The site on this bacterial DUF3224 domain-containing protein posed a mixed chemical problem: its β-strands presented aromatic and aliphatic side chains, glycines that left backbone accessible, and charges of both signs. A binder had to cover the nonpolar surface without stranding polar groups away from water. Nothing was tested at the bench; all structures and binding effects here were computed.

Target sequence: MKNHQLTAQGTFEVKLTPEGEDKVGGIIFGKYSVEKKFRGDLEAASTVDMLSATSDDGSGAYVAIERVNGTLHGRSGSFVLMHNGTRTKTSQQLTITAVPGCGAGELVGLEGTMTINIVEGEHFYDFEYSLPK

Starting minibinder, 64 residues: MSEEEKIVKKLVEETKGNLPRALIILFYLSVQNQASASEEGIKAYFRLVEMIKEAVKEREAAQQ

Backbone model:
């Protein structure tokens, strides 16, 4: 039986720190650390380990693992998000989902998907999630 | 100066002319925006893609 679905909303700040860049042929590779501070329904901090590859026409992808610690609708604990993002000249897609089995504290069994919207430089999140009963 | 040109100029200055680093930052941001609200960011990214191509061509031409 599916657990109830909840939506958490708010904003976050980001700081990107380069850890490495490399160029091989026409492909640029990046290794970056991203720090986030979430406010709103999720009050948390996270760190993101990101790897990227972009081609000389701008098409490319990144993958990441994000470790989140704080409170989600008043439940304290931690969880992990995985990112898969791609871009071409005419399209983009991004998925951010909870890594199975990595919820802890009051967030054990967390499943969810996050979406991000940037409006005039401000980062907004919507996290649709469920917890086991 | 267009908004995408301002974004590119600022980021190139902040990265001290490290174009691959500026590109990676703009790439990341261009993928994060899942709504239409940051067309300037996408334009800035592809402008930087073209700038890198031009810099490579100019360097290769100067070496011949």
């Amino acid at each position: 039986m599916k657990n109830h679905q909840l939506t958490a909303q708010g904003t976050f700040e980001v700081k990107l720190t380069p850890e490495g860049e490399d160029k091989v042929g026409g492909i640029i590779f990046g290794k970056y650390s991203v720090e986030k501070k979430f406010r709103g329904d999720l009050e948390a901090a996270s760190t993101v380990d990101m790897l990227s590859a972009t081609s000389d026409d701008g098409s490319g992808a990144y993958v990441a693992i994000e470790r989140v610690n704080g409170t989600l609708h008043g439940r304290s604990g931690s969880f992990v998000l995985m990112h898969n993002g791609t871009r071409t000249k005419t399209s983009q897609q991004l998925t951010i989902t909870a890594v199975p089995g990595c919820g802890a504290g009051e967030l054990v069994g967390l499943e969810g998907t996050m979406t991000i919207n940037i409006v005039e430089g401000e980062h907004f999140y919507d996290f649709e999630y469920s917890l086991p009963k | 100066m267009s908004e995408e040109e301002k974004i590119v100029k600022k980021l190139v200055e902040e990265t001290k002319g490290n174009l691959p680093r500026a590109l990676i930052i703009l790439f990341y941001l261009s993928v994060q925006n899942q709504a239409s609200a940051s067309e300037e960011g996408i334009k800035a990214y592809f402008r930087l893609v073209e700038m890198i191509k031009e810099a490579v061509k100019e360097r290769e031409a100067a070496q011949q």

The binder's second helix laid Ile24, Phe27, Tyr28 and Val31 across the strands, while its Arg21 formed a salt bridge with target Glu21. From the third helix, Tyr45, Phe46 and Val49 gathered around target Gly58. This design served as the first current lead.

## Trial 1: R21N, Q32F, F46Q

Carrying R21N, Q32F and F46Q, the binder was predicted to bind less well than the current lead. The substitutions removed the side chains that paired with target Glu21, hydrogen-bonded to target Tyr62 and rested on target Gly58 and Lys89. No reliable placement emerged, and the three effects could not be separated.

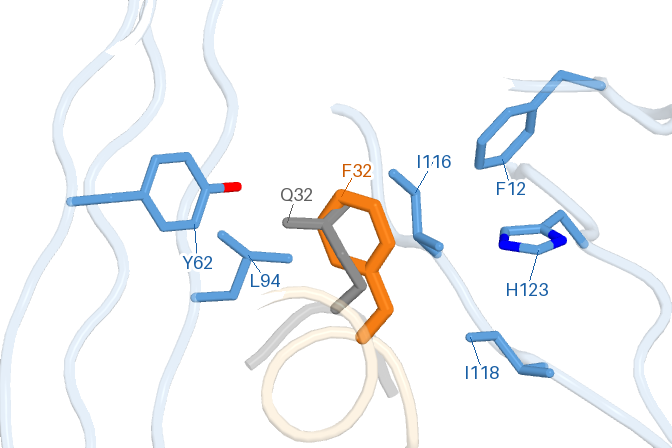
Q32F is shown with the old side chain in gray, the new one in orange, and target residues including Tyr62, Leu94 and Ile116 in blue. These views use one predicted model apiece and draw its polar contacts as dashes; only those that persist from model to model count as bonds in the text.

## Trial 2: Y28E, V56T

The complex with the Y28E, V56T variant was predicted to be far weaker, and its geometry was uncertain. Binder Tyr28 had covered target Leu16, Met50 and Tyr62, whereas binder Val56 only grazed the target. Placing a carboxylate on that nonpolar patch was probably the larger cost.

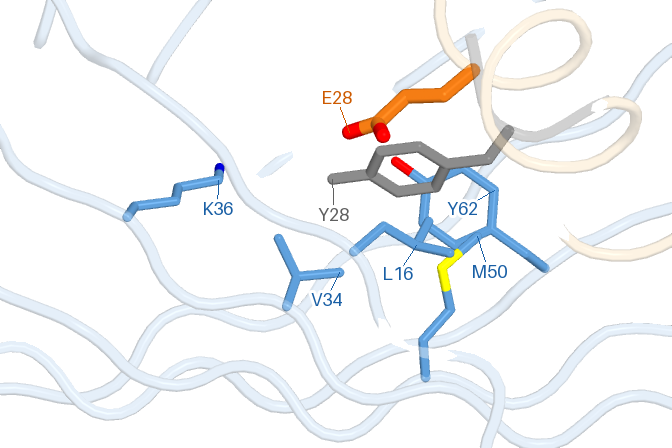
Y28E is shown beside target Leu16, Met50 and Tyr62.

## Trial 3: V31M, Q32E, N33D

For V31M, Q32E and N33D, the computed verdict was improved binding, and all three entered the current lead. Binder Met31 kept valine's contacts with target Tyr62 and Gly85 and exchanged Leu94 for Thr86 and Arg87, suggesting that a longer, flexible chain followed this strand well. Binder Glu32 and Asp33 gave up hydrogen bonds to target Tyr62 and Gln92, while binder Ser30 gained one to target Arg87. No single substitution could be credited.

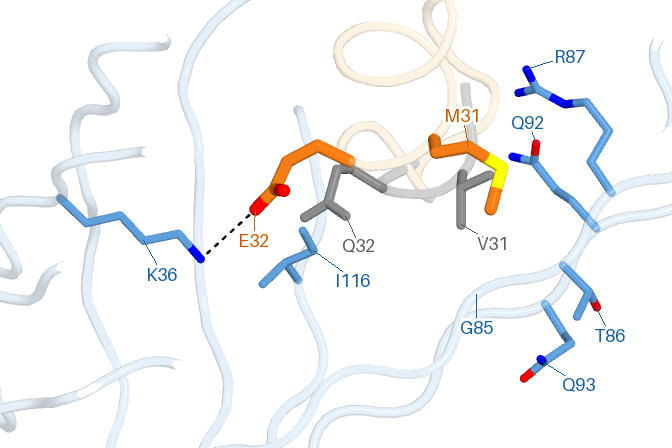
V31M and Q32E are shown with target Lys36, Gly85, Arg87 and Ile116.

## Trial 4: I24Y, S30D

With I24Y and S30D, modelled binding was impaired. Binder Tyr24 reached target Met50 and Ser52, but lost the backbone hydrogen bond to target Tyr32. Binder Asp30 replaced serine's hydrogen bonds to target Arg87 with a salt bridge. The new contacts may not have repaid the cost of stripping water from these groups.

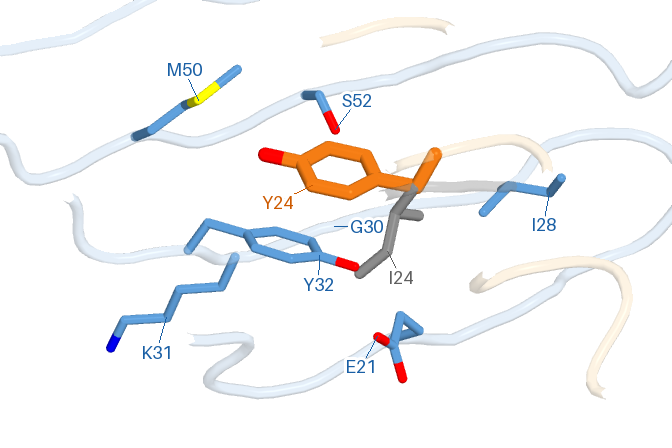
I24Y is shown near target Tyr32, Met50 and Ser52.

## Trial 5: M31S, Q34S

The M31S, Q34S variant was expected to bind far less tightly than the current lead and could not be placed with confidence. Serine was probably too short to replace either binder Met31 against target Tyr62 and Gly85, or binder Gln34 in its hydrogen bond to the backbone of target Leu94.

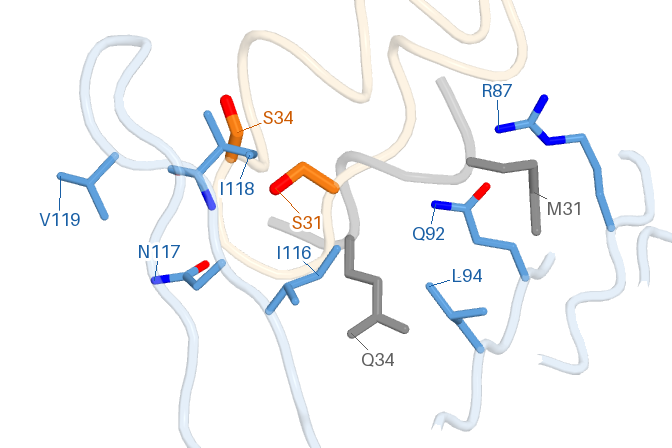
M31S and Q34S are overlaid on the earlier design's pose, near target Arg87, Gln92 and Leu94.

## Trial 6: Y28D, F46V

The verdict on Y28D with F46V was much worse predicted binding, with no dependable pose. Binder Tyr28 had contacted target Leu16, Tyr32, Val34 and Met50, and binder Phe46 had lain against target Gly58, Arg87 and Lys89. Removing both rings likely weakened two separate patches, with aspartate an especially poor match for nonpolar neighbours.

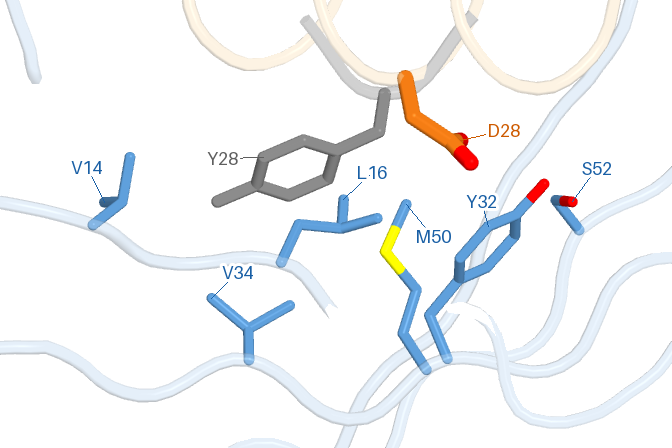
Y28D is shown among target Leu16, Tyr32, Val34 and Met50.

## Trial 7: F27Y, I42V

Carrying F27Y and I42V, the binder lost predicted affinity. Binder Tyr27 retained most of phenylalanine's packing and added hydrogen bonds to the backbone of target Gly60, Ala61 and Tyr62, while binder position 42 stayed peripheral. Elsewhere, binder Gln34 lost its hold on target Leu94. A buried hydroxyl gives up bonds to water, so the new ones may have brought little net gain.

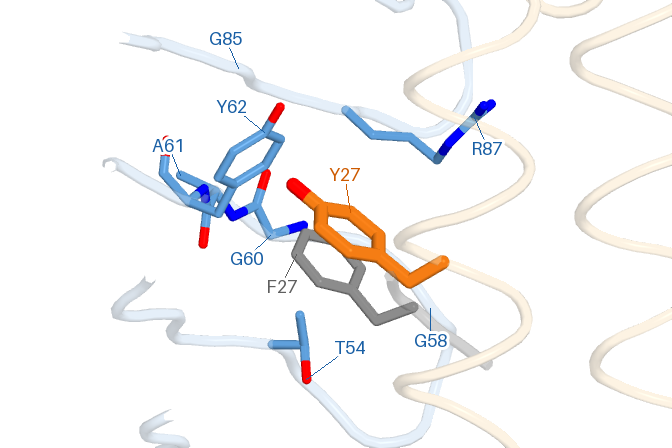
F27Y is shown with target Gly60, Ala61 and Tyr62.

## Trial 8: R21M, F27R, Y45H

The complex with the R21M, F27R, Y45H variant was computed to be much weaker, and its arrangement was unresolved. Methionine could not keep the salt bridge to target Glu21, and histidine offered a smaller ring to target Gly58. Arginine at binder position 27 would also have brought positive charge near target Arg87, a plausible further penalty.

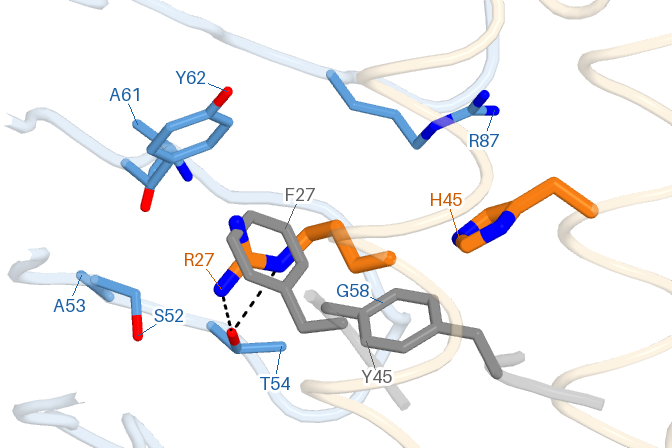
F27R and Y45H are shown near target Gly58, Tyr62 and Arg87.

## Trial 9: F46R, V49L

For F46R and V49L, predicted binding worsened sharply, leaving no trustworthy structure to inspect. Binder Phe46 had leaned on target Arg87 and Lys89, whose methylene groups can accommodate a ring but whose charges would likely repel arginine. Leucine might also have fitted less well than valine against target Asp57 and Gly58.

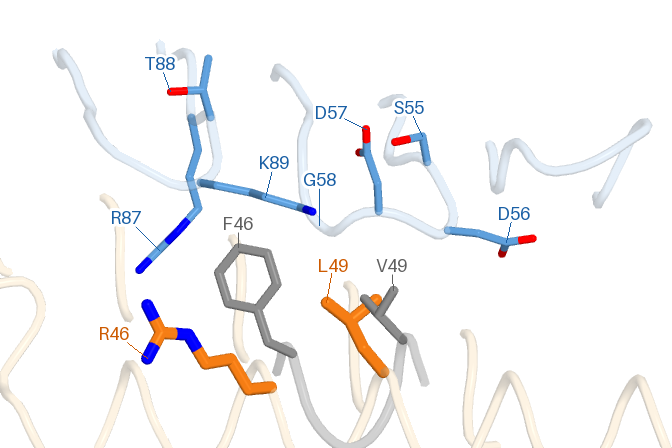
F46R and V49L are shown beside target Asp57, Gly58, Arg87 and Lys89.

## Trial 10: I24L, Y45N

With I24L and Y45N, the binder fell behind the current lead in modelled binding. Binder Leu24 still met target Gly30 and Tyr32, though without the backbone hydrogen bond. Binder Asn45 only brushed target Arg87 and lost tyrosine's hydrogen bond to target Gly58, presumably for lack of reach.

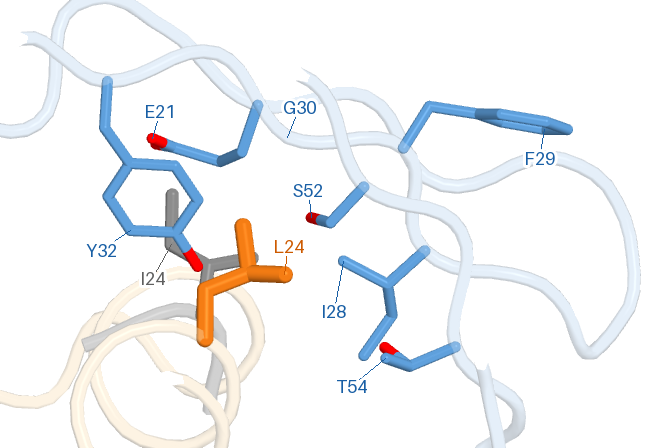
I24L is shown with target Ile28, Gly30 and Tyr32.

## Trial 11: P20L, L29F

The P20L, L29F variant was predicted to bind more tightly and became the current lead. Binder Pro20 had touched only target Ile28, whereas leucine also reached Glu21 and Lys23. Binder Leu29 had lacked a consistent partner, but phenylalanine found target Leu16. Together they appeared to widen the packed surface while leaving the central side chains in place.

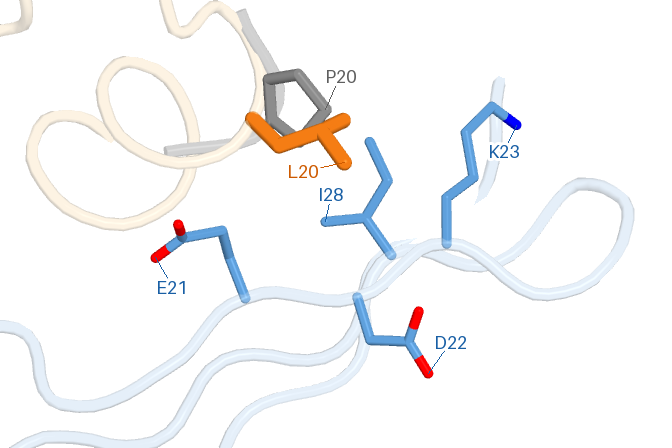
P20L is shown near target Glu21, Asp22, Lys23 and Ile28.

## Trial 12: Q34R, E60K

The computed verdict on Q34R and E60K was weaker binding. Binder position 34 shifted its contact from target Gln92 to Leu94, and binder position 60 made no lasting contact with either side chain. These small changes did not explain the decline.

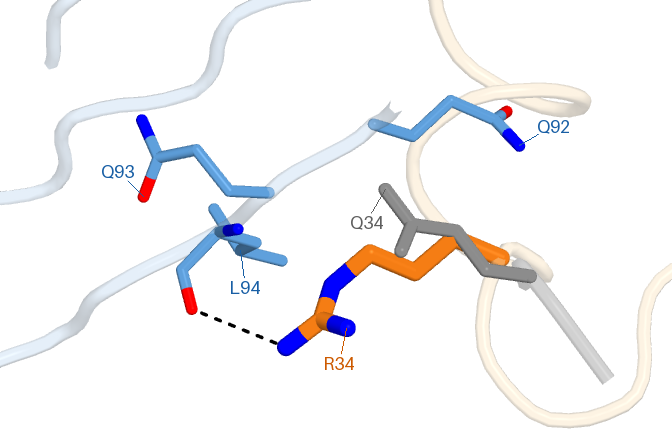
Q34R is shown beside target Gln92, Gln93 and Leu94.

## Trial 13: I24F, A35Y

Carrying I24F and A35Y, the binder was impaired in predicted binding. Binder Phe24 extended to target Leu16, Met50 and Ser52 but lost its backbone hydrogen bond to target Tyr32, and neighbouring binder Ile25 came off target Leu16 and Pro18. Binder Tyr35 found no stable partner. The ring at position 24 may have disturbed the seating of the helix.

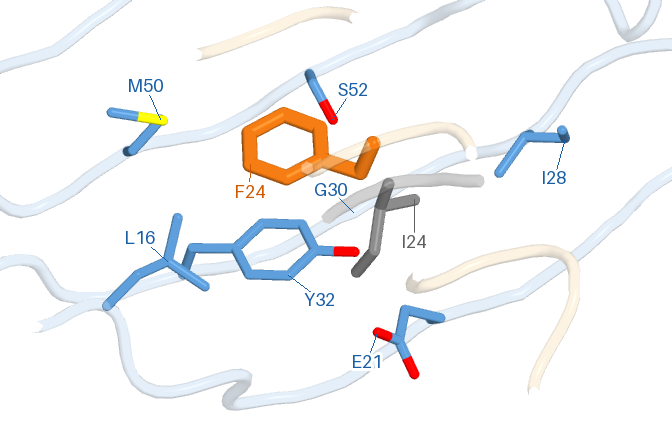
I24F is shown among target Leu16, Tyr32, Met50 and Ser52.

## Trial 14: S30D, Y45Q

The complex with the S30D, Y45Q variant was expected to be far weaker, with no convincing binding mode. Binder Ser30 had hydrogen-bonded to target Arg87, and binder Tyr45 had packed against that arginine while bonding to target Gly58. Changing both probably disrupted this cluster.

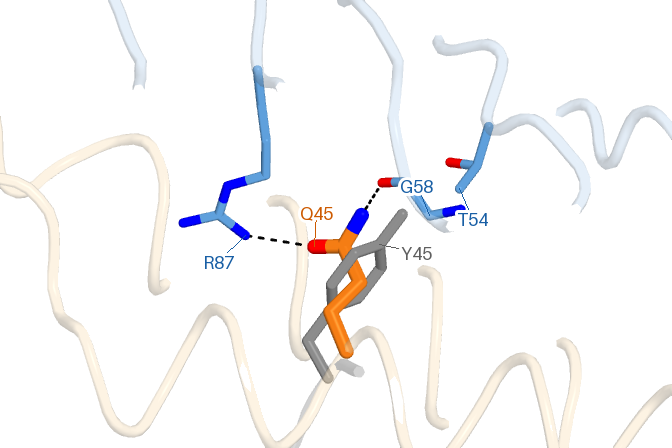
Y45Q is shown with target Thr54, Gly58 and Arg87.

## Trial 15: F27V, F46W

For F27V and F46W, modelled binding worsened. Binder Phe27 had spanned target Ser52, Thr54, Ala61, Tyr62 and Arg87, but valine reached only Thr54. Binder Trp46 met target Asp57 and Gly58 while leaving Arg87 and Lys89, so a larger ring there apparently did not compensate.

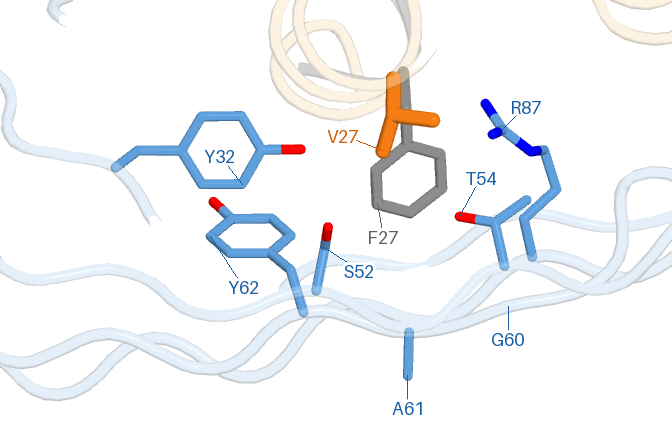
F27V is shown near target Thr54, Ala61 and Tyr62.

## Trial 16: I24R, V49I

With I24R and V49I, the binder had lower predicted affinity than the current lead. Binder Arg24 formed a salt bridge with target Glu21 and bonded to the backbone of target Gly20 and Lys31. However, binder Asn18 and Arg21 lost contacts with that same glutamate, suggesting competition for one partner. Binder Ile49 kept valine's contacts.

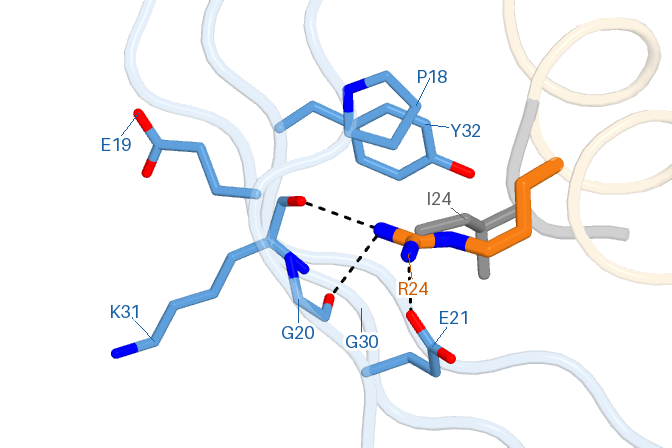
I24R is shown beside target Gly20, Glu21, Lys31 and Tyr32.

## Trial 17: R21H, I24L, Y28M

The R21H, I24L, Y28M variant was computed to bind less tightly. Binder His21 reduced the salt bridge with target Glu21 to a hydrogen bond, and binder Leu24 again lacked the backbone bond to target Tyr32. Binder Met28 retained target Leu16 and Met50 but lost Val14, Tyr32 and Val34, hinting that the ring's breadth mattered as well as its hydrophobicity.

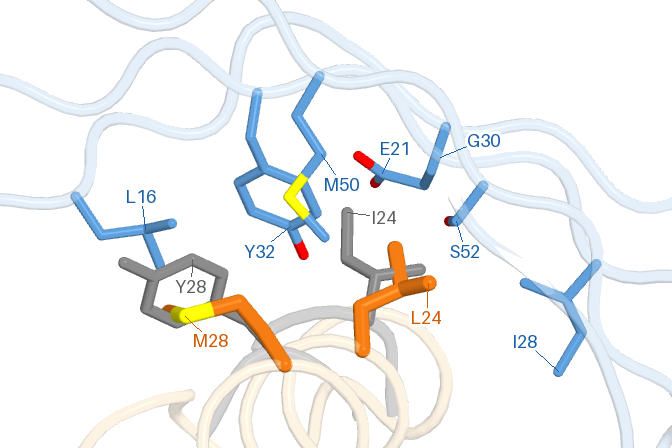
I24L and Y28M are shown with target Leu16, Ile28, Tyr32 and Met50.

## Trial 18: K16E, L48M

The verdict on K16E and L48M was improved predicted binding, and both were kept. Neither position made sustained contact with the target, before or after. Elsewhere, binder Ile24, Ile25 and Tyr28 gained packing against target Ile28, Tyr32 and Tyr62, respectively, while hydrogen bonds to target Glu21 and Tyr32 disappeared. An indirect effect through charge or helix packing was possible, but the contacts did not establish a cause.

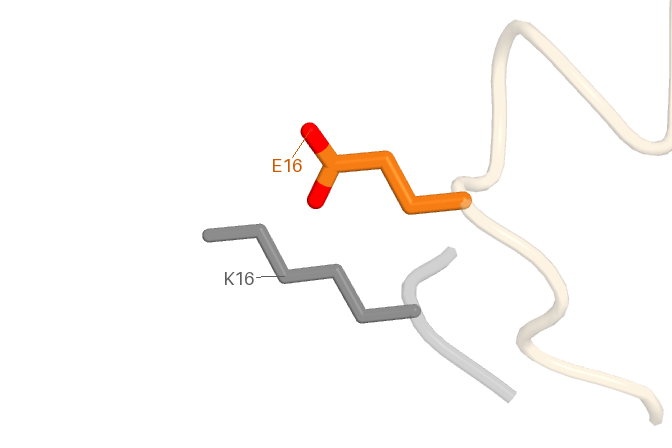
K16E is shown with no target residue close enough to be drawn.

## The best design and its interface

The best design carried K16E, P20L, L29F, V31M, Q32E, N33D and L48M. It was predicted to bind far better than the start, with a confidently modelled interface.

Final sequence: MSEEEKIVKKLVEETEGNLLRALIILFYFSMEDQASASEEGIKAYFRMVEMIKEAVKEREAAQQ

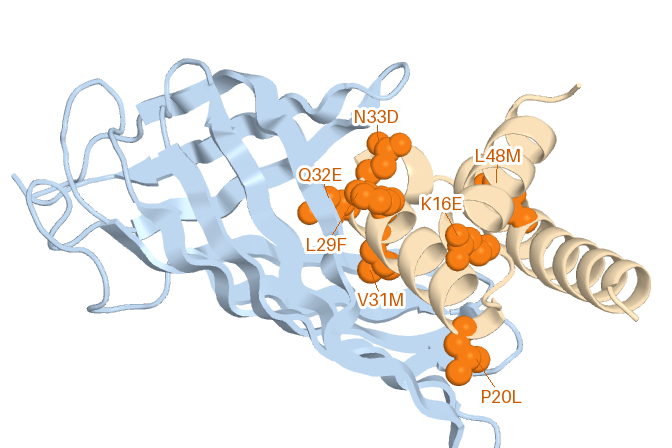
The whole final complex is shown with the target in pale blue, the binder in pale orange and the side chains that differ from the start as orange spheres.

Because substitutions were always made together, preferences at individual positions remained inferences. The predictions favored an aromatic centre on the binder: Phe27 over target Thr54 and Gly60 to Tyr62, Tyr28 on target Leu16, Val34 and Met50, and Tyr45 and Phe46 against target Gly58 and Arg87. Around it they favored nonpolar binder side chains, with compact Ile24, flexible Met31, and Leu20 and Phe29 extending the edges. The favored polar pairings were binder Arg21 with target Glu21, binder Ser30 with target Arg87, and binder Glu32 with target Lys36.

The predictions went against variants that shrank the central rings, most strongly those placing charge at binder positions 27, 28 or 46. They also disfavored variants with bulkier residues at position 24 or aspartate at position 30, even when new contacts formed. What they favored was an intact aromatic centre with more nonpolar coverage at its rim.